Fitting a nanobody to holo-[acyl-carrier-protein] synthase

The surface this nanobody covers on bacterial holo-[acyl-carrier-protein] synthase takes in the side of a helix, a stretch of strands and the loops nearby. It mixes prolines and other nonpolar residues with polar and charged ones. All structures and effects on binding here are computed, not measured, and may be mistaken.

Target: MMKQLGVDIVAVARIRTLGERYGERFLNRVYSASELSTCDRPDRWQCLAGRWAAKEAVIKLLPSRDLPTLREVEIAPGPEGAPIAVIRGTPWFNCSLSISHERDYAVAVAMVIQGEYGSMYESGDS

Starting nanobody, numbered sequentially: QVQLVETGGGLVQPGGSLRLSCTASGFIFSIYYMTWYRQAPGKQRELVAVINSDGRVTNYTDSVRGRFTISRDNTKNMVYLQMNSLKPEDTAVYYCNVLGSSSWGQGTQVTVSS

Predicted starting complex, target first:
Amino acid sequence: MMKQLGVDIVAVARIRTLGERYGERFLNRVYSASELSTCDRPDRWQCLAGRWAAKEAVIKLLPSRDLPTLREVEIAPGPEGAPIAVIRGTPWFNCSLSISHERDYAVAVAMVIQGEYGSMYESGDS
Amino acid sequence: QVQLVETGGGLVQPGGSLRLSCTASGFIFSIYYMTWYRQAPGKQRELVAVINSDGRVTNYTDSVRGRFTISRDNTKNMVYLQMNSLKPEDTAVYYCNVLGSSSWGQGTQVTVSS
């Protein structure tokens, strides 16, 4: 049975400390090259912490068997704002995802939208 | 402003091949995932393929897996769809897009008919 709501909060300092101590070896275990490139900007650690929180929130929605790793849950940027969860290369359009952060913390919420379970449909006809 | 121009469609016999191209402009192409969709007459637009921003992760709808290949060239702001072993059910207008965007180009018509 799939859960309908996942939330996670991540301390920005935790991500920064791990990234600075272990470098790209550690970061590549959690983030794709695409995600690292997306976060190559002045608020890098907040951006990465937000994506970590988003990955965790998404994973909480999934059945407990055959869970993806954090690396396998990619958080794609959306050009109109909302990030999109892509699990092992498959976009999950039925998962509504929101990320917020302040200086010290990032939080993400993931919610399953009923009525389109399992669909890869994107609203192109609106 | 996202602008997308699809080319390469045409009429082809079953079993044939086509290569679609998409030129993208008006945004930072290299940070976004790109997609191909198709829409047959009277049908909803459906996702066909997706590619992540560096091109290393791809996926496909089941009906085209093994026959279609998505690729991209970030130096030219181009995305491609190589379509092999085409079937009449592949007949549709094909659109590229940025993953998550509601802005659509005109698409390119692919018709597979004997």

At the start, the binder's CDR1 loop lies on the target's strands, CDR2 reaches the helix and a loop, and CDR3 meets a nonpolar patch, with framework residues alongside. Each mutant carries one swap in the binder and is compared with the incumbent, the best design so far.

What does G100R, a long, positive side chain in CDR3, do? Result: It is strongly disfavored by the calculation. The glycine only grazes the target's P79, E80 and I84, and with arginine the binder has no reliable modelled placement, so no new contacts can be trusted.

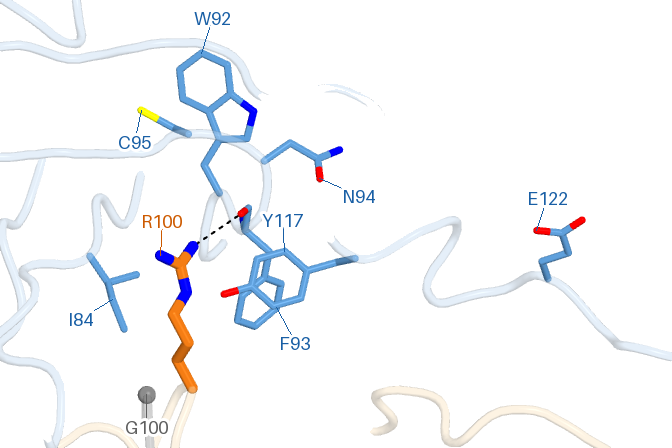
G100R with target residues including I84, F93 and E122; in close-ups the old side chain is gray, the new one orange and the target's residues blue. Only one of the repeated predictions is pictured each time, with dashes for its possible hydrogen bonds; the text counts only contacts that most of the models share.

How does lysine fare there, in G100K? Result: This mutant is predicted to bind far worse. Again, light contact gives way to an uncertain docking. Both long side chains may lack room, or the loop may need glycine's flexibility.

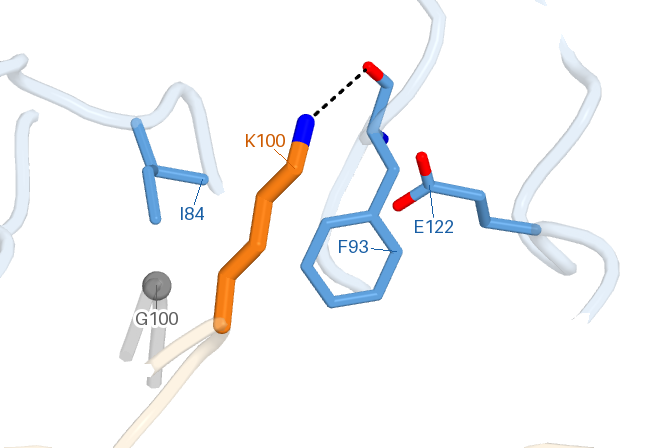
G100K with the target's I84, F93 and E122.

What happens when Y32L replaces a CDR1 ring with a branched chain? Result: The calculation disfavors it. Tyrosine rests on the target's P77 and P79, whereas leucine makes no lasting contact. New contacts elsewhere, including a hydrogen bond from binder N52 to target E74, do not compensate. Aromatic rings stack well on proline, which may be what leucine lacks.

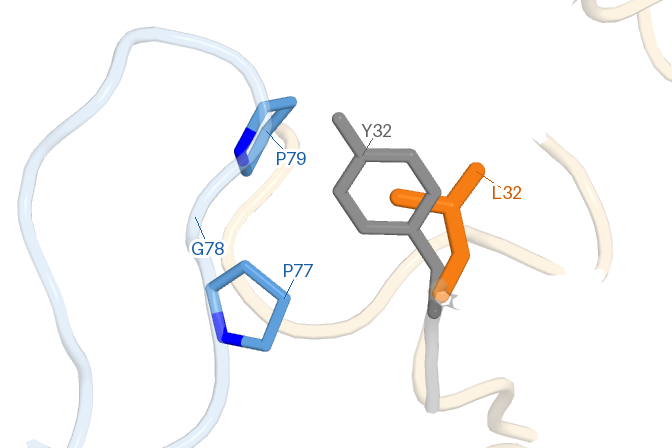
Y32L with the target's P77, G78 and P79.

Next door, what comes of I31Y? Result: The mutant is predicted to bind better and becomes the incumbent. Isoleucine just brushes the target's T38 and P77. Tyrosine packs against both and hydrogen-bonds to target R41, so its longer reach seems to bridge helix and strand.

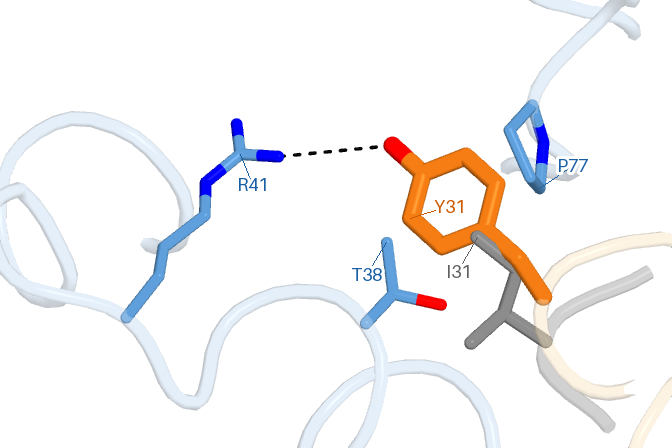
I31Y with the target's T38, R41 and P77.

What is the effect of removing a hydroxyl with Y32F? Result: Predicted binding is about the same, and tyrosine stays. Both rings lie against the target's P77, G78 and P79. Together with the leucine mutant, this suggests that the ring matters and the hydroxyl adds little.

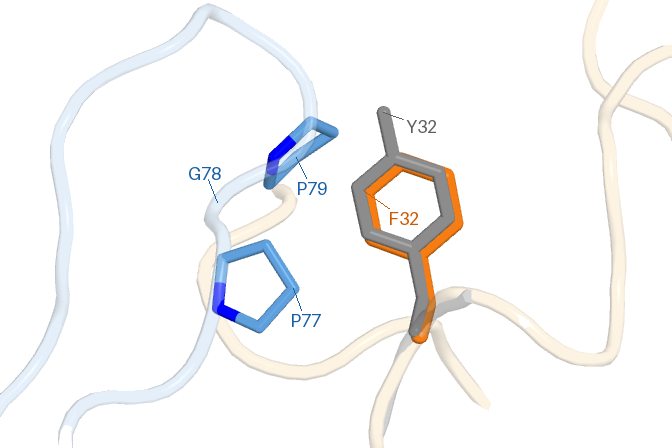
Y32F with the target's P77, G78 and P79.

How does CDR2 respond to proline, in S53P? Result: The calculation is essentially indifferent, so serine is kept. In the incumbent, serine only skims target S34, while proline packs against it. Meanwhile, binder Y31 loses its packing on target T38 and P77, and binder D54 loses its backbone hydrogen bond to S34. The gain and losses may cancel.

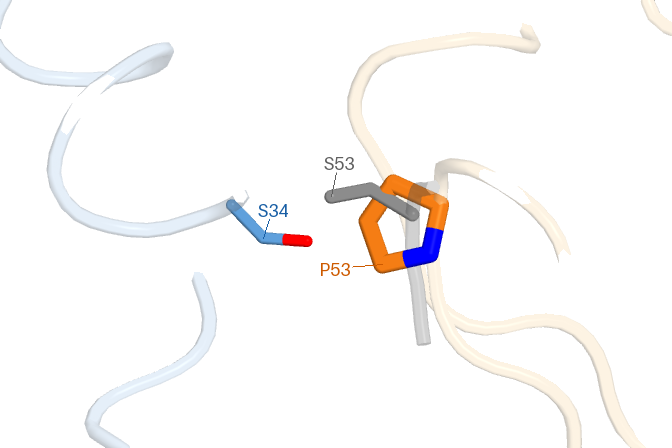
S53P with the target's S34.

What about N52H, an amide exchanged for a ring in CDR2? Result: Binding is predicted to be much worse. Asparagine hydrogen-bonds to target S34, histidine bonds to target E74 instead, and binder N59 gains a bond to the backbone of target G89. These new bonds do not explain so large a drop, though the bulkier ring may fit poorly beside the helix.

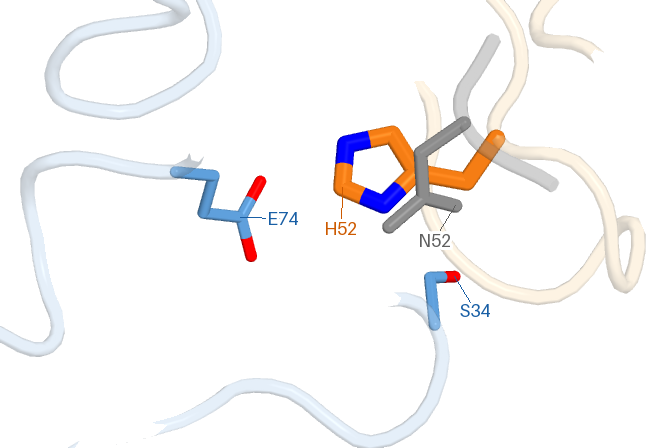
N52H with the target's S34 and E74.

Back in CDR1, where does Y33L lead? Result: The calculation disfavors it heavily. Tyrosine covers the target's E74, A76 and V86 and hydrogen-bonds to E74, while leucine keeps only V86. Binder D54 also loses its backbone bond to target S34, although binder S102 gains one to target E80. Leucine is probably too short to cover this strand surface.

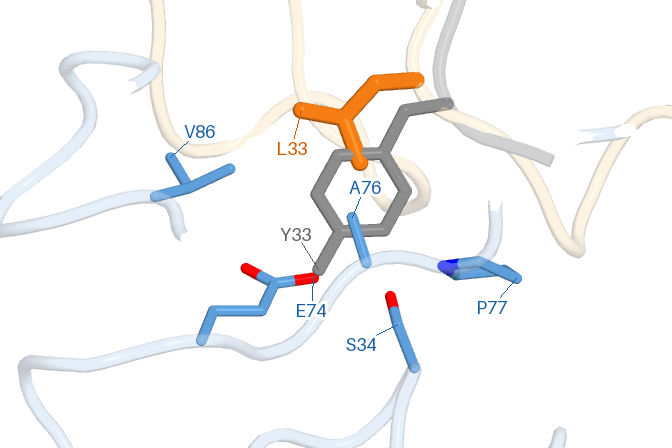
Y33L with target residues including E74, A76 and V86.

What does an added methyl group do in S53T? Result: This mutant is predicted to bind worse. Threonine packs on target S34, which serine hardly reaches, but binder Y31 loses its packing and binder D54 its bond to S34. Proline causes the same changes without a penalty, so the contacts do not explain the difference.

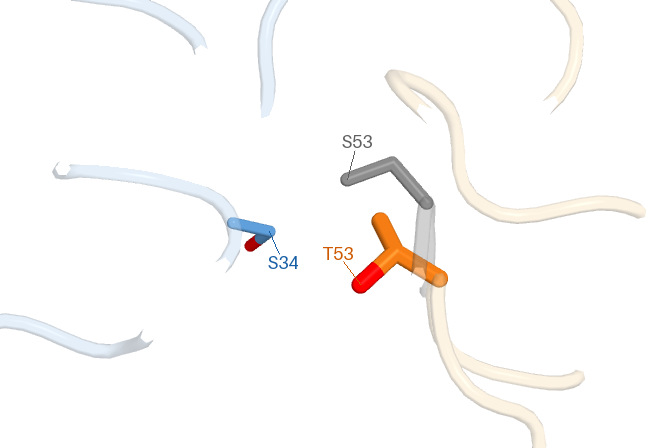
S53T with the target's S34.

How does Y31L compare with the incumbent? Result: It is disfavored by the calculation. Tyrosine's packing on target T38 and P77 and its bond to R41 give way to glancing contact with target S37 and P77. Binder D54 again loses its backbone bond as binder S102 gains one. Like the original isoleucine, leucine seems unable to span this site.

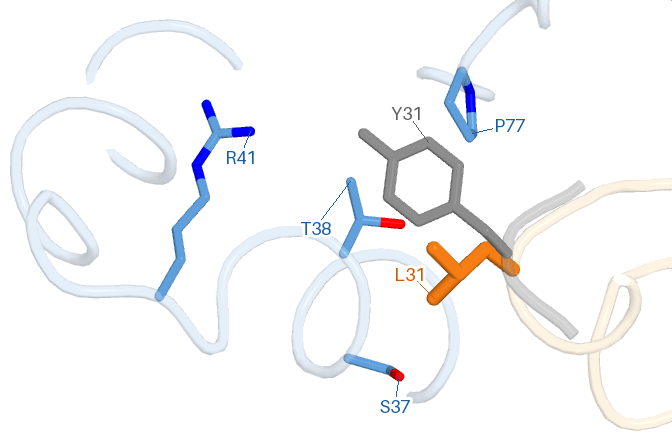
Y31L with the target's S37, T38, R41 and P77.

What follows from a larger ring, in Y33W? Result: The calculation favors it, and tryptophan joins Y31 in the new incumbent. It packs on the target's E74, A76 and V86 as tyrosine does, but without the hydrogen bond to E74. Binder N59 also gains a bond to the backbone of target G89. Across leucine, tyrosine and tryptophan, broad aromatic coverage appears to matter more than the bond to E74.

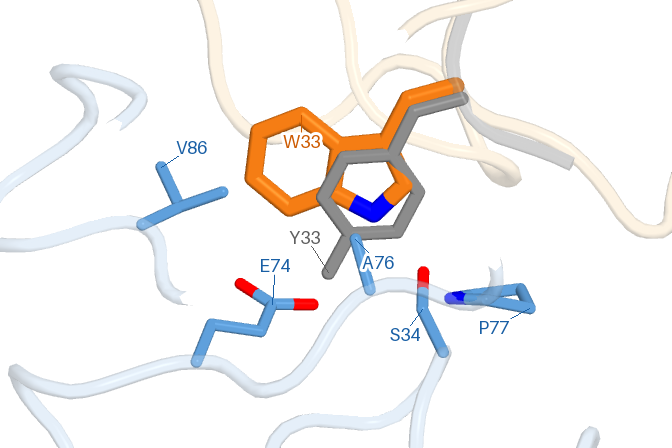
Y33W with target residues including E74, A76 and V86.

What does V57T, a polar swap of similar shape in CDR2, bring? Result: Predicted binding is better, and the swap is carried forward with Y31 and W33. Valine only grazes the target's E74 and G89, while threonine hydrogen-bonds to E74. Its hydroxyl plausibly gives that carboxylate a partner in place of the departed tyrosine, without adding bulk.

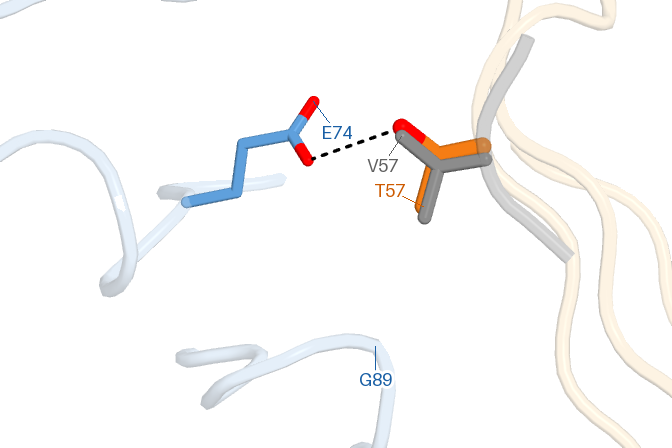
V57T with the target's E74 and G89.

In CDR3, how does S102N fare? Result: The calculation finds little difference, and serine remains. Although serine bonds to target E80 in the starting design, neither it nor asparagine holds a steady contact now, which probably explains the tie.

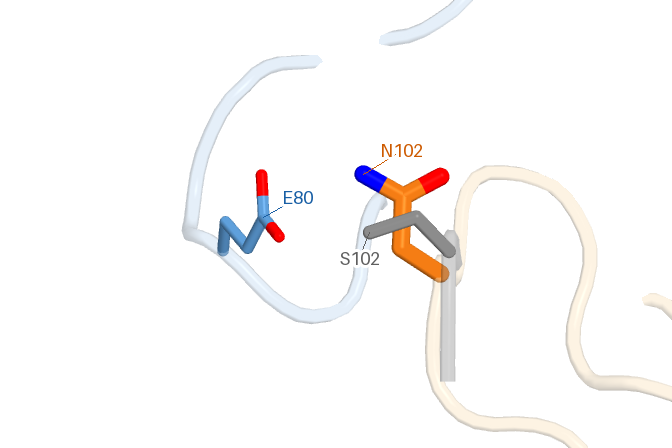
S102N with the target's E80.

What does a positive charge do one position along, in S103R? Result: Predicted binding hardly moves, and the swap is set aside. Neither serine nor arginine engages the target consistently, so the charge seems to have no partner.

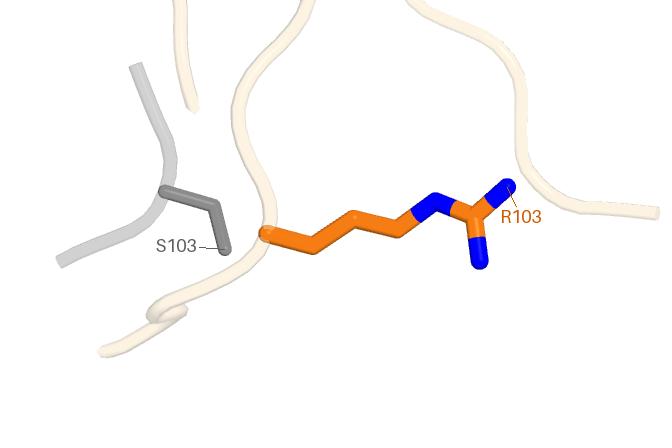
S103R, with no target residue close enough to be drawn.

What happens with an acid in CDR1, in Y31D? Result: The mutant is predicted to bind worse. In this incumbent, tyrosine packs on target T38 and P77 without its earlier bond to R41. Aspartate scarcely reaches P77 and forms no salt bridge with R41, and a new contact between binder Y32 and target P79 does not make up the loss. Ring packing again looks like the main contribution at position 31.

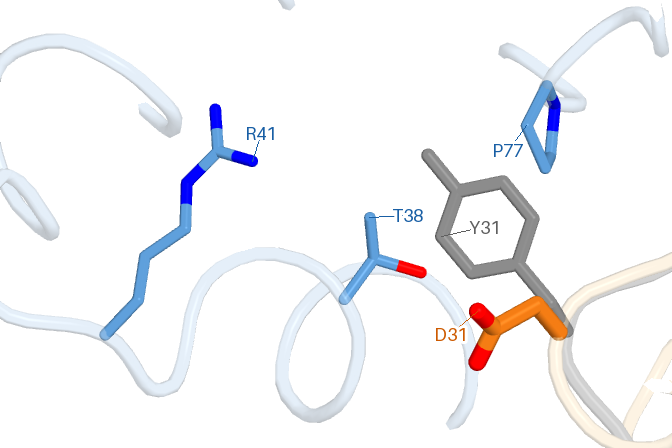
Y31D with the target's T38, R41 and P77.

How does I28T, earlier in CDR1, turn out? Result: It is about level in the calculation, so isoleucine stays. Neither side chain keeps contact with the target, and making this position more polar appears to matter little.

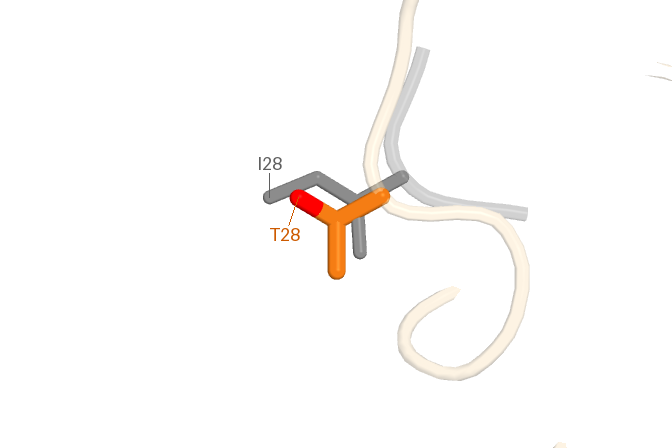
I28T, with no target residue close enough to be drawn.

What does a single methyl group do in G100A? Result: The calculation disfavors it. Glycine lightly touches the target's P79, I84 and F93, and alanine packs on I84, so added contact is not automatically a gain. With arginine and lysine also disfavored, the likely explanation is a tight space or a backbone shape that suits glycine.

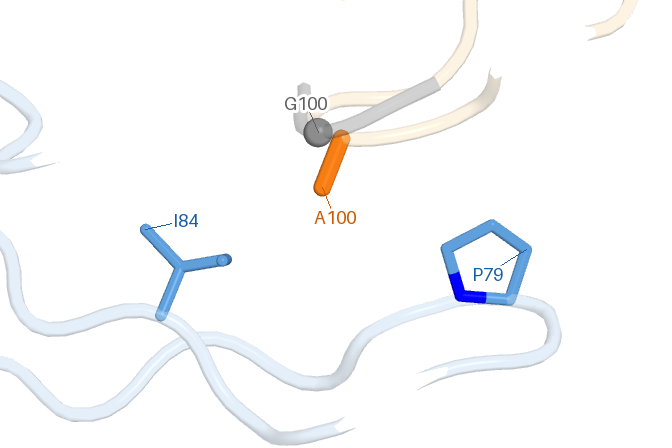
G100A with the target's P79 and I84.

What comes of N59H in CDR2? Result: It is predicted to bind worse, and the incumbent stands. Asparagine packs on target G89 and hydrogen-bonds to its backbone and to target T90. Histidine packs on both and keeps the T90 bond, but loses the backbone bond, while binder T57 loses its bond to target E74. The ring may disturb a polar network that the smaller amide fits.

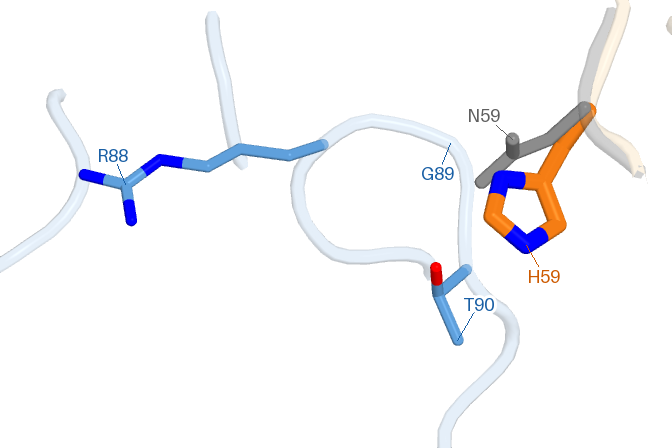
N59H with the target's R88, G89 and T90.

The best design carries I31Y, Y33W and V57T. It is predicted to bind far better than the starting nanobody, and its interface is modelled with confidence.

Final nanobody: QVQLVETGGGLVQPGGSLRLSCTASGFIFSYYWMTWYRQAPGKQRELVAVINSDGRTTNYTDSVRGRFTISRDNTKNMVYLQMNSLKPEDTAVYYCNVLGSSSWGQGTQVTVSS

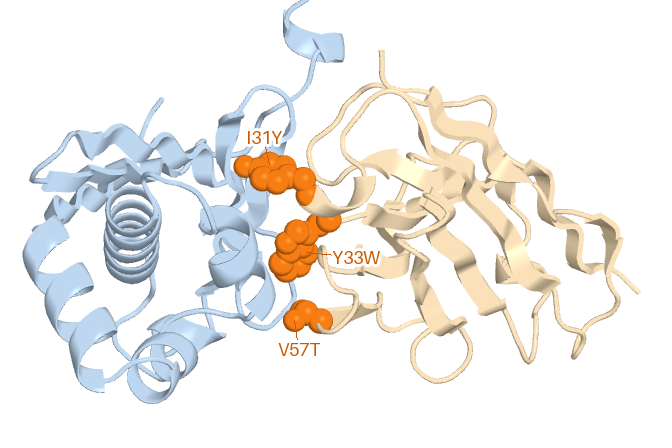
The whole final complex, with the target pale blue, the binder pale orange and the side chains that differ from the start as orange spheres.

For this target, the predictions favor three aromatic residues in a row in the binder's CDR1: tyrosine at 31 against target T38 and P77, tyrosine or phenylalanine at 32 over target P77 and G78, and tryptophan at 33 across target E74, A76 and V86. In CDR2 they favor compact polar side chains, with T57 bonding to target E74, N59 to target G89 and T90, and S53 to target S34, though proline is tolerated at 53. Asparagine is preferred to histidine at 52, even though its bond to S34 is not seen in the final model.

The binder's L47, V50, V98 and L99 supply nonpolar packing on the target's P79, I84, P91 and F93, but no mutant tests them. The swaps tried at binder positions 28, 102 and 103 make little predicted difference. The predictions argue against leucine at 31, 32 or 33, aspartate at 31, threonine at 53 and histidine at 52 or 59. They favor keeping glycine at 100, where even alanine is disfavored and long, positive side chains fare far worse.